# Editing a minibinder against a hypothetical Lactobacillaceae protein

The binder covers a largely helical surface of a hypothetical protein from Lactobacillaceae, where exposed nonpolar side chains lie among acidic residues and neighbouring loops. All structures and binding outcomes here are computational estimates, and none has been measured.

Target sequence: MTKYYATNDKFLVWAEDGILSDTNGHIISVDEVKELIESQQRFLSEHTQSEIDEYNQGVDDRLYQRMDEEAARPWKKKVDKGYVYFIQADGKYFKIGSTINLKSRFKGMQTASPNNLVLRAYFETNDCRSDEDITHEMFKDKLNRGEWYDISLPEICDWSSEHHLDLISGGDLIDQCNSIESLPYK

Starting binder, 64 residues in three helices: MSLVERLGISREKYREMSKRFFEKFIENYRKQGGKEVDSSVRREQPRRFFRFLKKLDEEQRRRR

This is the structural model for those sequences.
């Protein structure tokens, strides 16, 4: 049974079978855990809450400054067209993929599958391979197997909203493969 | 563990960061003479934001 002693993966995650390791996979001893705890307690005893708050504010200020700089960097606009799609099988698992020919891809998948597939959502992209990779990474902790994810349409919509994506409905949510005539062809 | 969880960022802070990044990106796009925010522009923003987050994650993993 796995227990976390920190709020993120920076500190300690122990492995099954009684082996302790940090989030980088380095095997650590119980003495190293004790030393870490003592070091953290010493830091807190040596600093006032006011000093800690000032440091944390500075961290945020630097983070936001770096973020603004990245957002402001120049770029050359690309005009290639493709799609990243979310196809649901039997009302449960979602496949995340990409294609330049959405209608052709969906029809091919449904023809090759005994499951009932529904194209629930997609978005346009000028680099569908890159955006597919990003999408897989964002939902990585929900991966069932292959490119099938244990996610829901509300989760996809939330993700789309959080990233200001123009998510397009794949047609009627009740309809099946025959509802794809409204999808863009190209 | 998701990228956001590894970075120790709450859902609320993540939404704030994403909104600010988007606003700053569009602001600079328009300052550079951009007019229409089409799918190409909309795709560049989250792609760039994601790469920024990946860079932060990589920096954290390099510490010993």
């Amino acid at each position: 049974m796995t227990k976390y002693y920190a709020t993120n993966d920076k500190f300690l995650v122990w492995a099954e079978d009684g082996i302790l390791s940090d989030t980088n996979g380095h095997i650590i001893s119980v003495d190293e855990v004790k030393e870490l705890i003592e070091s953290q307690q010493r830091f807190l005893s040596e600093h006032t809450q006011s000093e800690i708050d000032e440091y944390n504010q500075g961290v945020d200020d630097r983070l936001y400054q770096r973020m603004d700089e990245e957002a402001a960097r120049p770029w050359k606009k690309k005009v290639d067209k493709g799609y990243v799609y979310f196809i649901q099988a039997d009302g449960k698992y979602f496949k995340i993929g990409s294609t330049i020919n959405l209608k052709s891809r969906f029809k091919g998948m449904q023809t090759a599958s005994p499951n009932n597939l529904v194209l629930r959502a997609y978005f346009e992209t000028n680099d569908c391979r890159s955006d597919e990779d990003i999408t897989h990474e964002m939902f990585k902790d929900k991966l069932n197997r292959g490119e099938w994810y244990d996610i829901s349409l509300p989760e996809i919509c939330d993700w789309s909203s959080e990233h200001h994506l123009d998510l397009i409905s794949g047609g009627d949510l009740i309809d099946q493969c025959n509802s794809i005539e409204s999808l863009p062809y190209k | 563990m998701s990228l956001v969880e590894r970075l120790g960022i709450s859902r609320e802070k993540y939404r704030e960061m994403s909104k600010r990044f988007f606003e700053k990106f569009i602001e600079n796009y328009r300052k550079q003479g951009g007019k229409e925010v089409d799918s190409s522009v909309r795709r560049e923003q989250p792609r760039r934001f994601f790469r920024f987050l990946k860079k932060l994650d990589e920096e954290q993993r390099r510490r010993r």

Each step applies two binder edits to the template, the best design so far, and is compared with it. The template changes only where stated.

## Step 1: p.Ser18Met and p.Gln32Arg

These helix 2 edits are predicted to boost binding and enter the template. Ser18 hydrogen-bonds with target Glu162 and His164, whereas Met18 lies against Glu162 and His163. Gln32 only grazes the target, but the longer Arg32 hydrogen-bonds to the backbone of target Ala72 and rests on Pro74. Either edit could account for the gain.

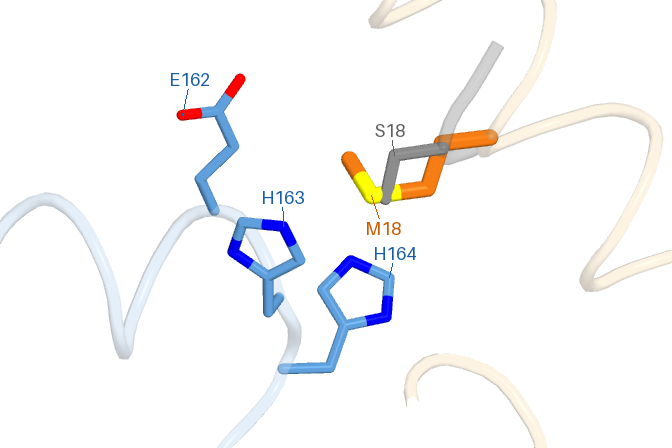
The p.Ser18Met edit beside target Glu162, His163 and His164, with the old side chain gray, the new one orange and target residues blue. Each close-up shows one of several predicted models, with close polar atoms joined by dashes; the text follows the consensus of the predictions, so the two can differ.

## Step 2: p.Arg51Lys and p.Lys54Phe

This helix 3 pair outperforms in silico and is retained. Lys51 preserves the hydrogen bond to target Ser130 and adds contact with Ile134. Lys54 hardly reaches target Glu137, while Phe54 covers Ile134, Glu137 and Met138. Burying this largely nonpolar patch plausibly helps.

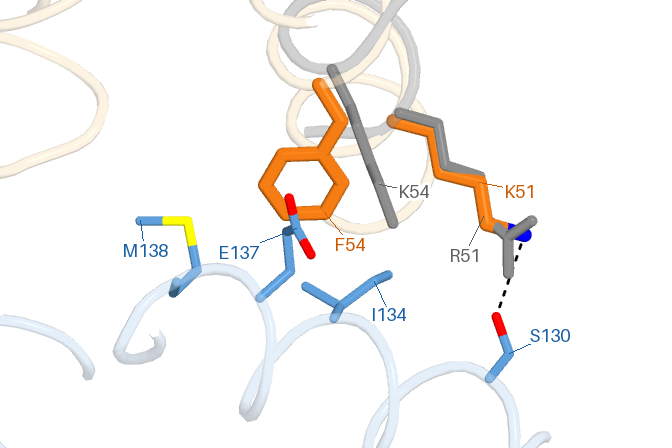
The p.Arg51Lys and p.Lys54Phe edits with target Ser130, Ile134, Glu137 and Met138.

## Step 3: p.Arg42Ile and p.Pro46Ser

This variant is expected to be a far weaker binder. In the template's helix 3, Arg42 has no lasting target partner and Pro46 skims target His163. The variant cannot be placed reliably, and those sparse contacts do not explain why.

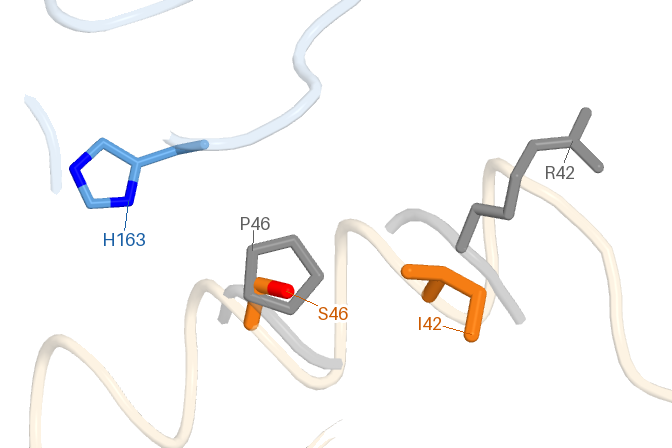
The p.Arg42Ile and p.Pro46Ser edits overlaid on the template's pose, near target His163.

## Step 4: p.Asn28Met and p.Val41Glu

The pair comes out behind in the prediction. Binder position 28 still meets target Ala72, and position 41 still meets Trp75, but binder Phe25 and Ser40 lose contact with target Ala71 and Lys77, respectively. A carboxylate may suit the tryptophan ring less well than valine does.

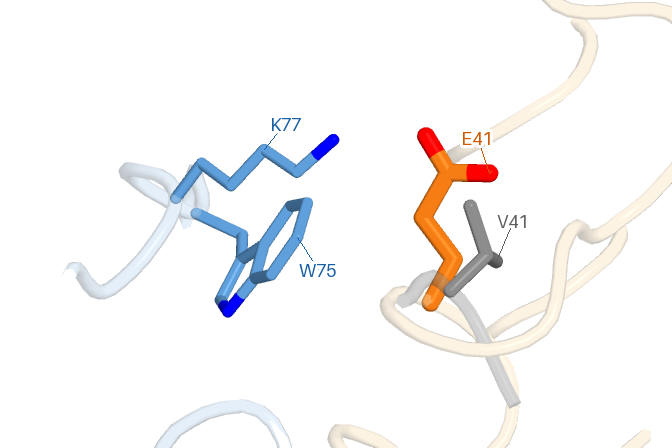
The p.Val41Glu edit with target Trp75 and Lys77.

## Step 5: p.Arg11Gln and p.Asp57Glu

Together these edits are predicted to be helpful, and both carry forward. Position 11 remains marginal to target Glu162, and position 57 still holds a negative charge near target Glu137. Binder Tyr29 gains a hydrogen bond to target Lys77, but the edited sites offer no clear explanation.

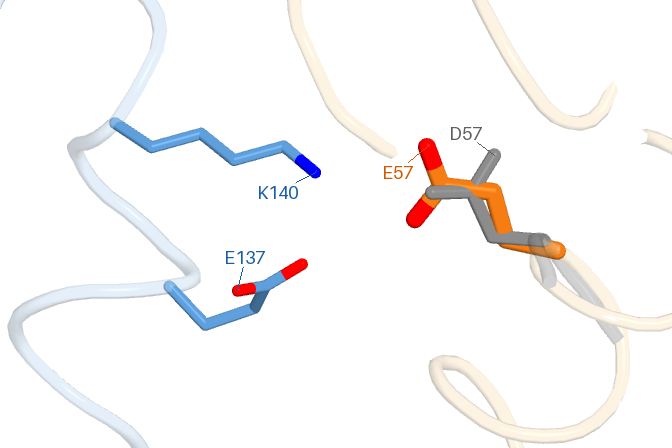
The p.Asp57Glu edit with target Glu137 and Lys140.

## Step 6: p.Phe25Glu and p.Arg48Trp

These edits are predicted to diminish binding sharply. Template residues Phe25 and Arg48 both lie against target Trp75, and Arg48 also hydrogen-bonds to the backbone of target Glu70, Arg73 and Pro74. The variant has no dependable placement. Glutamate removes an aromatic partner, and tryptophan cannot reproduce arginine's array of hydrogen bonds, so either could be responsible.

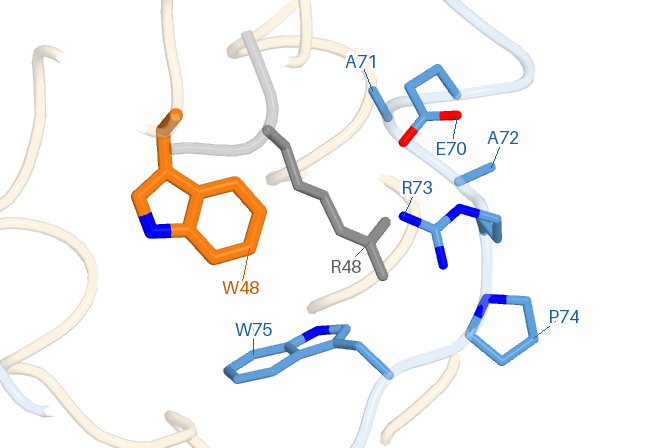
The p.Arg48Trp edit overlaid on the template's pose, beside target Glu70 through Trp75.

## Step 7: p.Val4Ala and p.Pro46Ser

The combination is predicted to be harmless but no improvement, so the template stands. Position 4 stays off the interface. Position 46 trades contact with target Leu165 for a hydrogen bond to the His163 backbone. Tolerance of serine here casts suspicion on p.Arg42Ile in step 3, although the templates differ.

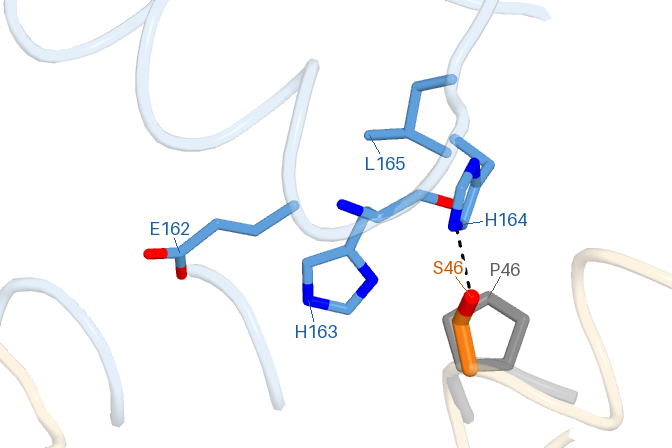
The p.Pro46Ser edit with target Glu162 through Leu165.

## Step 8: p.Val4Ala and p.Glu16Arg

This variant comes out ahead in the prediction and becomes the template. Glu16 brushes target Tyr64, while neither Arg16 nor Ala4 makes a persistent contact. Elsewhere, the binder's Met1 backbone hydrogen-bonds to target Asp141, and Arg6 bonds to the backbone of target Glu137 and Met138. The Arg6 bonds also appear in step 7 without net benefit. Added positive charge may suit this acidic surface, but the cause is uncertain.

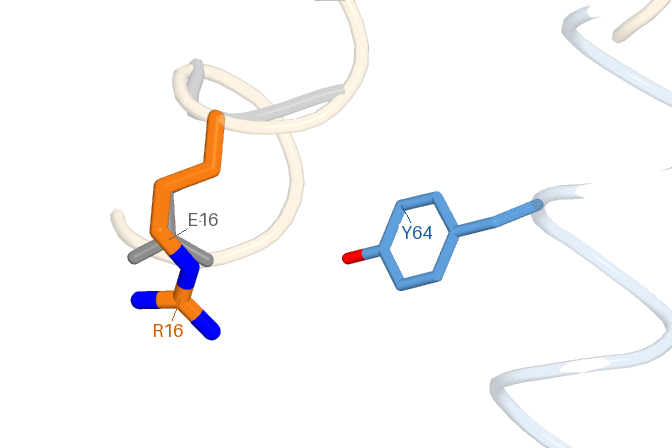
The p.Glu16Arg edit near target Tyr64.

## Step 9: p.Phe22Trp and p.Asp38Lys

The pair underperforms in silico. Phe22 rests against target His164, and Asp38, in a binder loop, forms a salt bridge with target Lys77. Neither replacement keeps a stable contact. The larger ring may fit poorly, and the charge reversal removes an attraction.

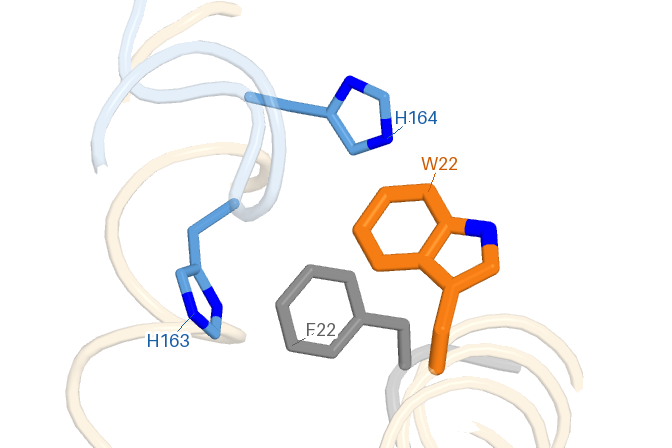
The p.Phe22Trp edit with target His163 and His164.

## Step 10: p.Glu36Arg and p.Phe50Tyr

These edits are predicted to be harmful. Loop position 36 stays clear of the target. Phe50 nestles among target Ile134, Met138, Trp159 and His163. Tyr50 hydrogen-bonds to His163 but loses Trp159, while binder Tyr14 and Met18 release His163. The hydroxyl may disrupt a snug nonpolar fit.

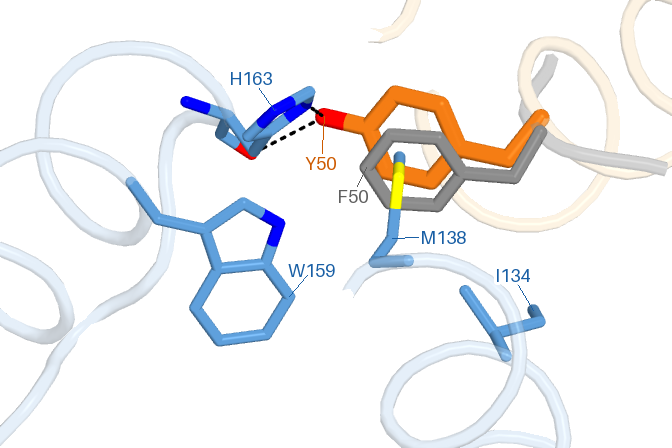
The p.Phe50Tyr edit among target Ile134, Met138, Trp159 and His163.

## Step 11: p.Met17Leu and p.Val41Trp

A weaker binder is expected from this pair. Met17 spans target Leu63, Tyr64 and Met67, but the shorter, branched Leu17 misses Leu63. Trp41 gives up valine's contact with target Trp75, perhaps because it is too bulky. Both losses could contribute.

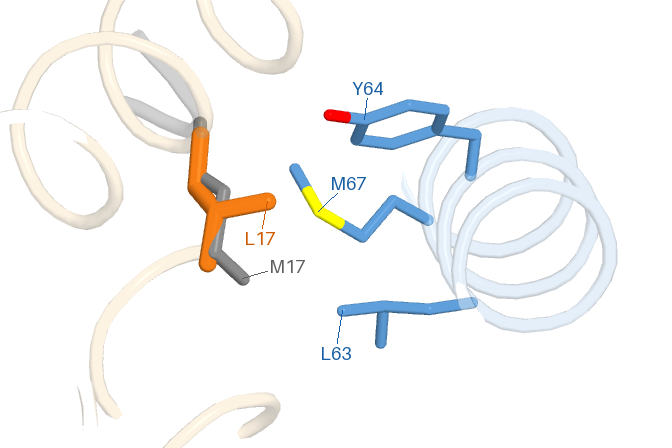
The p.Met17Leu edit with target Leu63, Tyr64 and Met67.

## Step 12: p.Met18Tyr and p.Phe52Tyr

The variant comes out behind in the prediction. Tyr18 meets target His164 in place of methionine's partners, Glu162 and His163. Tyr52 retains phenylalanine's contacts with target Leu63, Arg66, Met67 and Glu70 and adds a hydrogen bond to the Leu63 backbone. That bond may not repay the cost of burying a hydroxyl or of the changed fit at position 18.

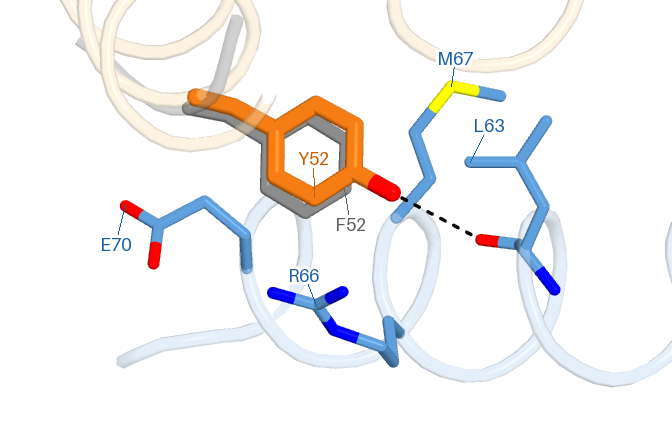
The p.Phe52Tyr edit with target Leu63, Arg66, Met67 and Glu70.

## Step 13: p.Met1Gln and p.Phe54Leu

This pair underperforms by a wide margin in silico. Gln1 lacks Met1's backbone hydrogen bond to target Asp141. Leu54 only skims target Ile134 and Glu137 and loses Met138, suggesting that it covers this patch less well than phenylalanine. The binder also shifts, breaking Arg6's salt bridge to target Glu137.

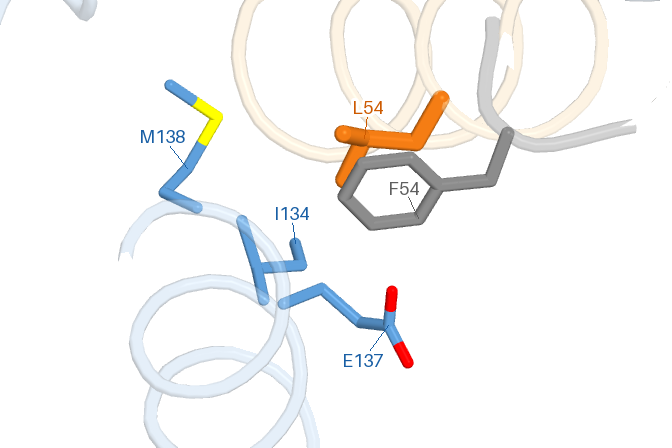
The p.Phe54Leu edit with target Ile134, Glu137 and Met138.

## Step 14: p.Phe50Asn and p.Lys51Arg

These edits are predicted to diminish binding greatly. Arg51 keeps lysine's contacts with target Ser130 and Ile134. The small, polar Asn50 hydrogen-bonds to target His163 but abandons Ile134, Met138 and Trp159, making lost nonpolar burial the likelier cause.

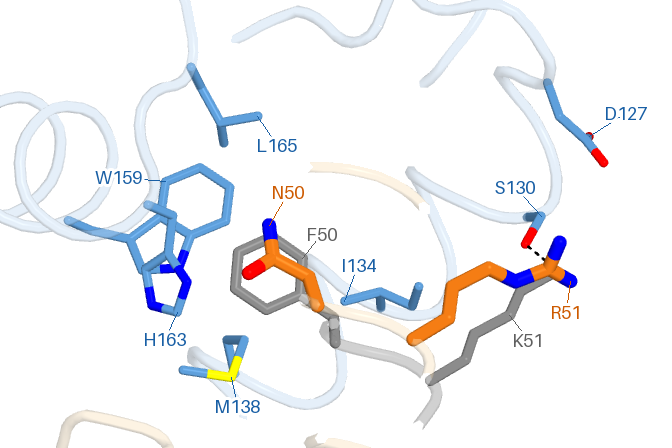
The p.Phe50Asn and p.Lys51Arg edits with target residues including Ser130, Ile134, Met138, Trp159 and His163.

## Step 15: p.Arg6Trp and p.Arg64Lys

The combination is predicted to be harmful. In helix 1, Trp6 leans on target Lys140 and Asp141, forfeiting arginine's salt bridge to Glu137 and its hydrogen bonds to the target backbone. This probably matters more than the binder's last residue losing a glancing contact with target Asp9.

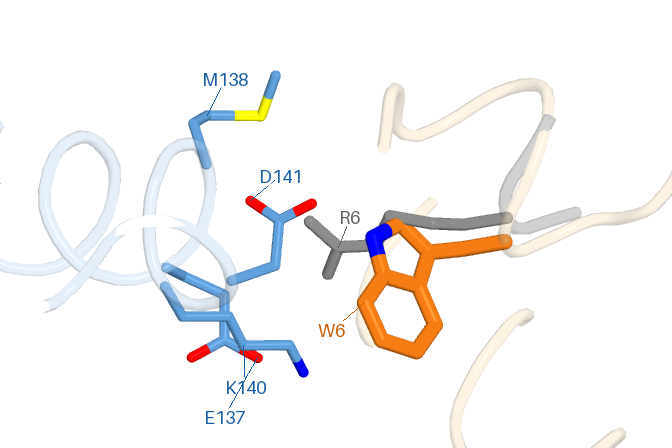
The p.Arg6Trp edit with target Glu137, Met138, Lys140 and Asp141.

## Step 16: p.Leu3Glu and p.Arg6Tyr

This variant is expected to be a much weaker binder. Glu3 keeps leucine's contact with target Met138 and hydrogen-bonds to His163, but brings negative charge near Glu162. Tyr6 hydrogen-bonds to target Glu137 yet cannot replace the salt bridge. Both edits plausibly worsen the charge match.

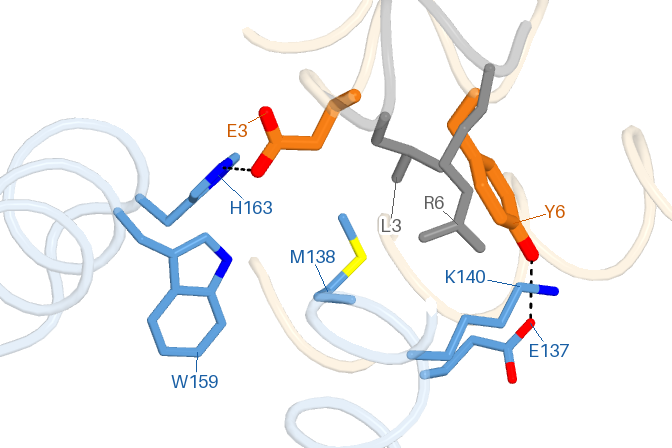
The p.Leu3Glu and p.Arg6Tyr edits with target Glu137, Met138, Lys140, Trp159 and His163.

## Step 17: p.Phe50Leu and p.Phe54Trp

The pair comes out far behind in the prediction. Leu50 retains target Ile134 and His163 but loses Met138 and Trp159. Trp54 hydrogen-bonds to target Glu137 while leaving Ile134 and Met138. Hydrophobicity alone seems insufficient here, and shape probably matters too.

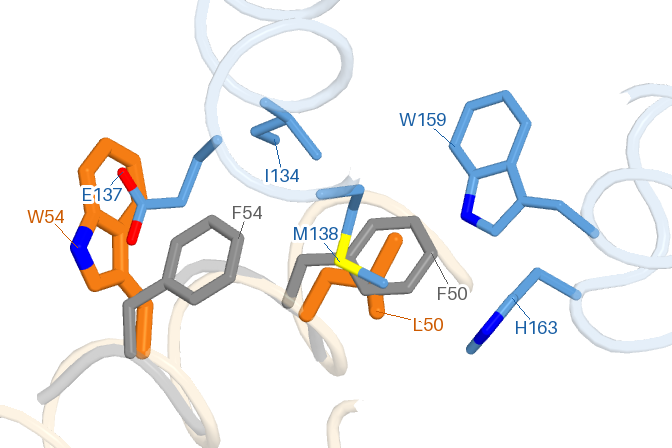
The p.Phe50Leu and p.Phe54Trp edits with target Ile134, Glu137, Met138, Trp159 and His163.

## The resulting design

The best design is the step 8 template, which has a confidently modelled interface and is predicted to bind far better than the start. It carries p.Val4Ala, p.Arg11Gln, p.Glu16Arg, p.Ser18Met, p.Gln32Arg, p.Arg51Lys, p.Lys54Phe and p.Asp57Glu.

Final sequence: MSLAERLGISQEKYRRMMKRFFEKFIENYRKRGGKEVDSSVRREQPRRFFKFLFKLEEEQRRRR

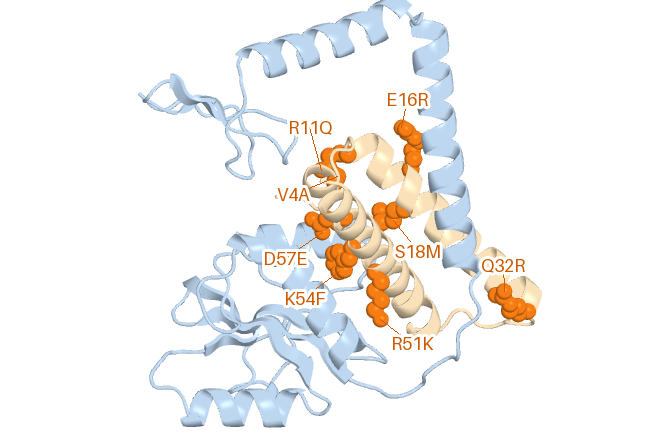
The final complex, with the target pale blue, the binder pale orange and side chains that differ from the start as orange spheres.

## What this target asks of a binder

Because edits come in pairs, individual preferences are inferences. The predictions most consistently favor phenylalanine at binder positions 50 and 54, over the patch formed by target Ile134, Met138 and Trp159. They also favor nonpolar Met17, Phe21 and Phe52 along the target helix bearing Leu63 and Met67, flexible Met18 against target His163, and Phe25 and Val41 against target Trp75.

Among polar contacts, the favored design pairs binder Arg6 with target Glu137 and binder Asp38 with target Lys77. Binder Arg32 and Arg48 donate hydrogen bonds to the target backbone between Glu70 and Arg73.

The predictions disfavor resizing the closely fitted phenylalanines, replacing Arg6 with aromatics, and placing glutamate against target Trp75 or near Glu162. Variants that gain a hydrogen bond at position 50 or 54 while surrendering nonpolar contact consistently come out behind in silico.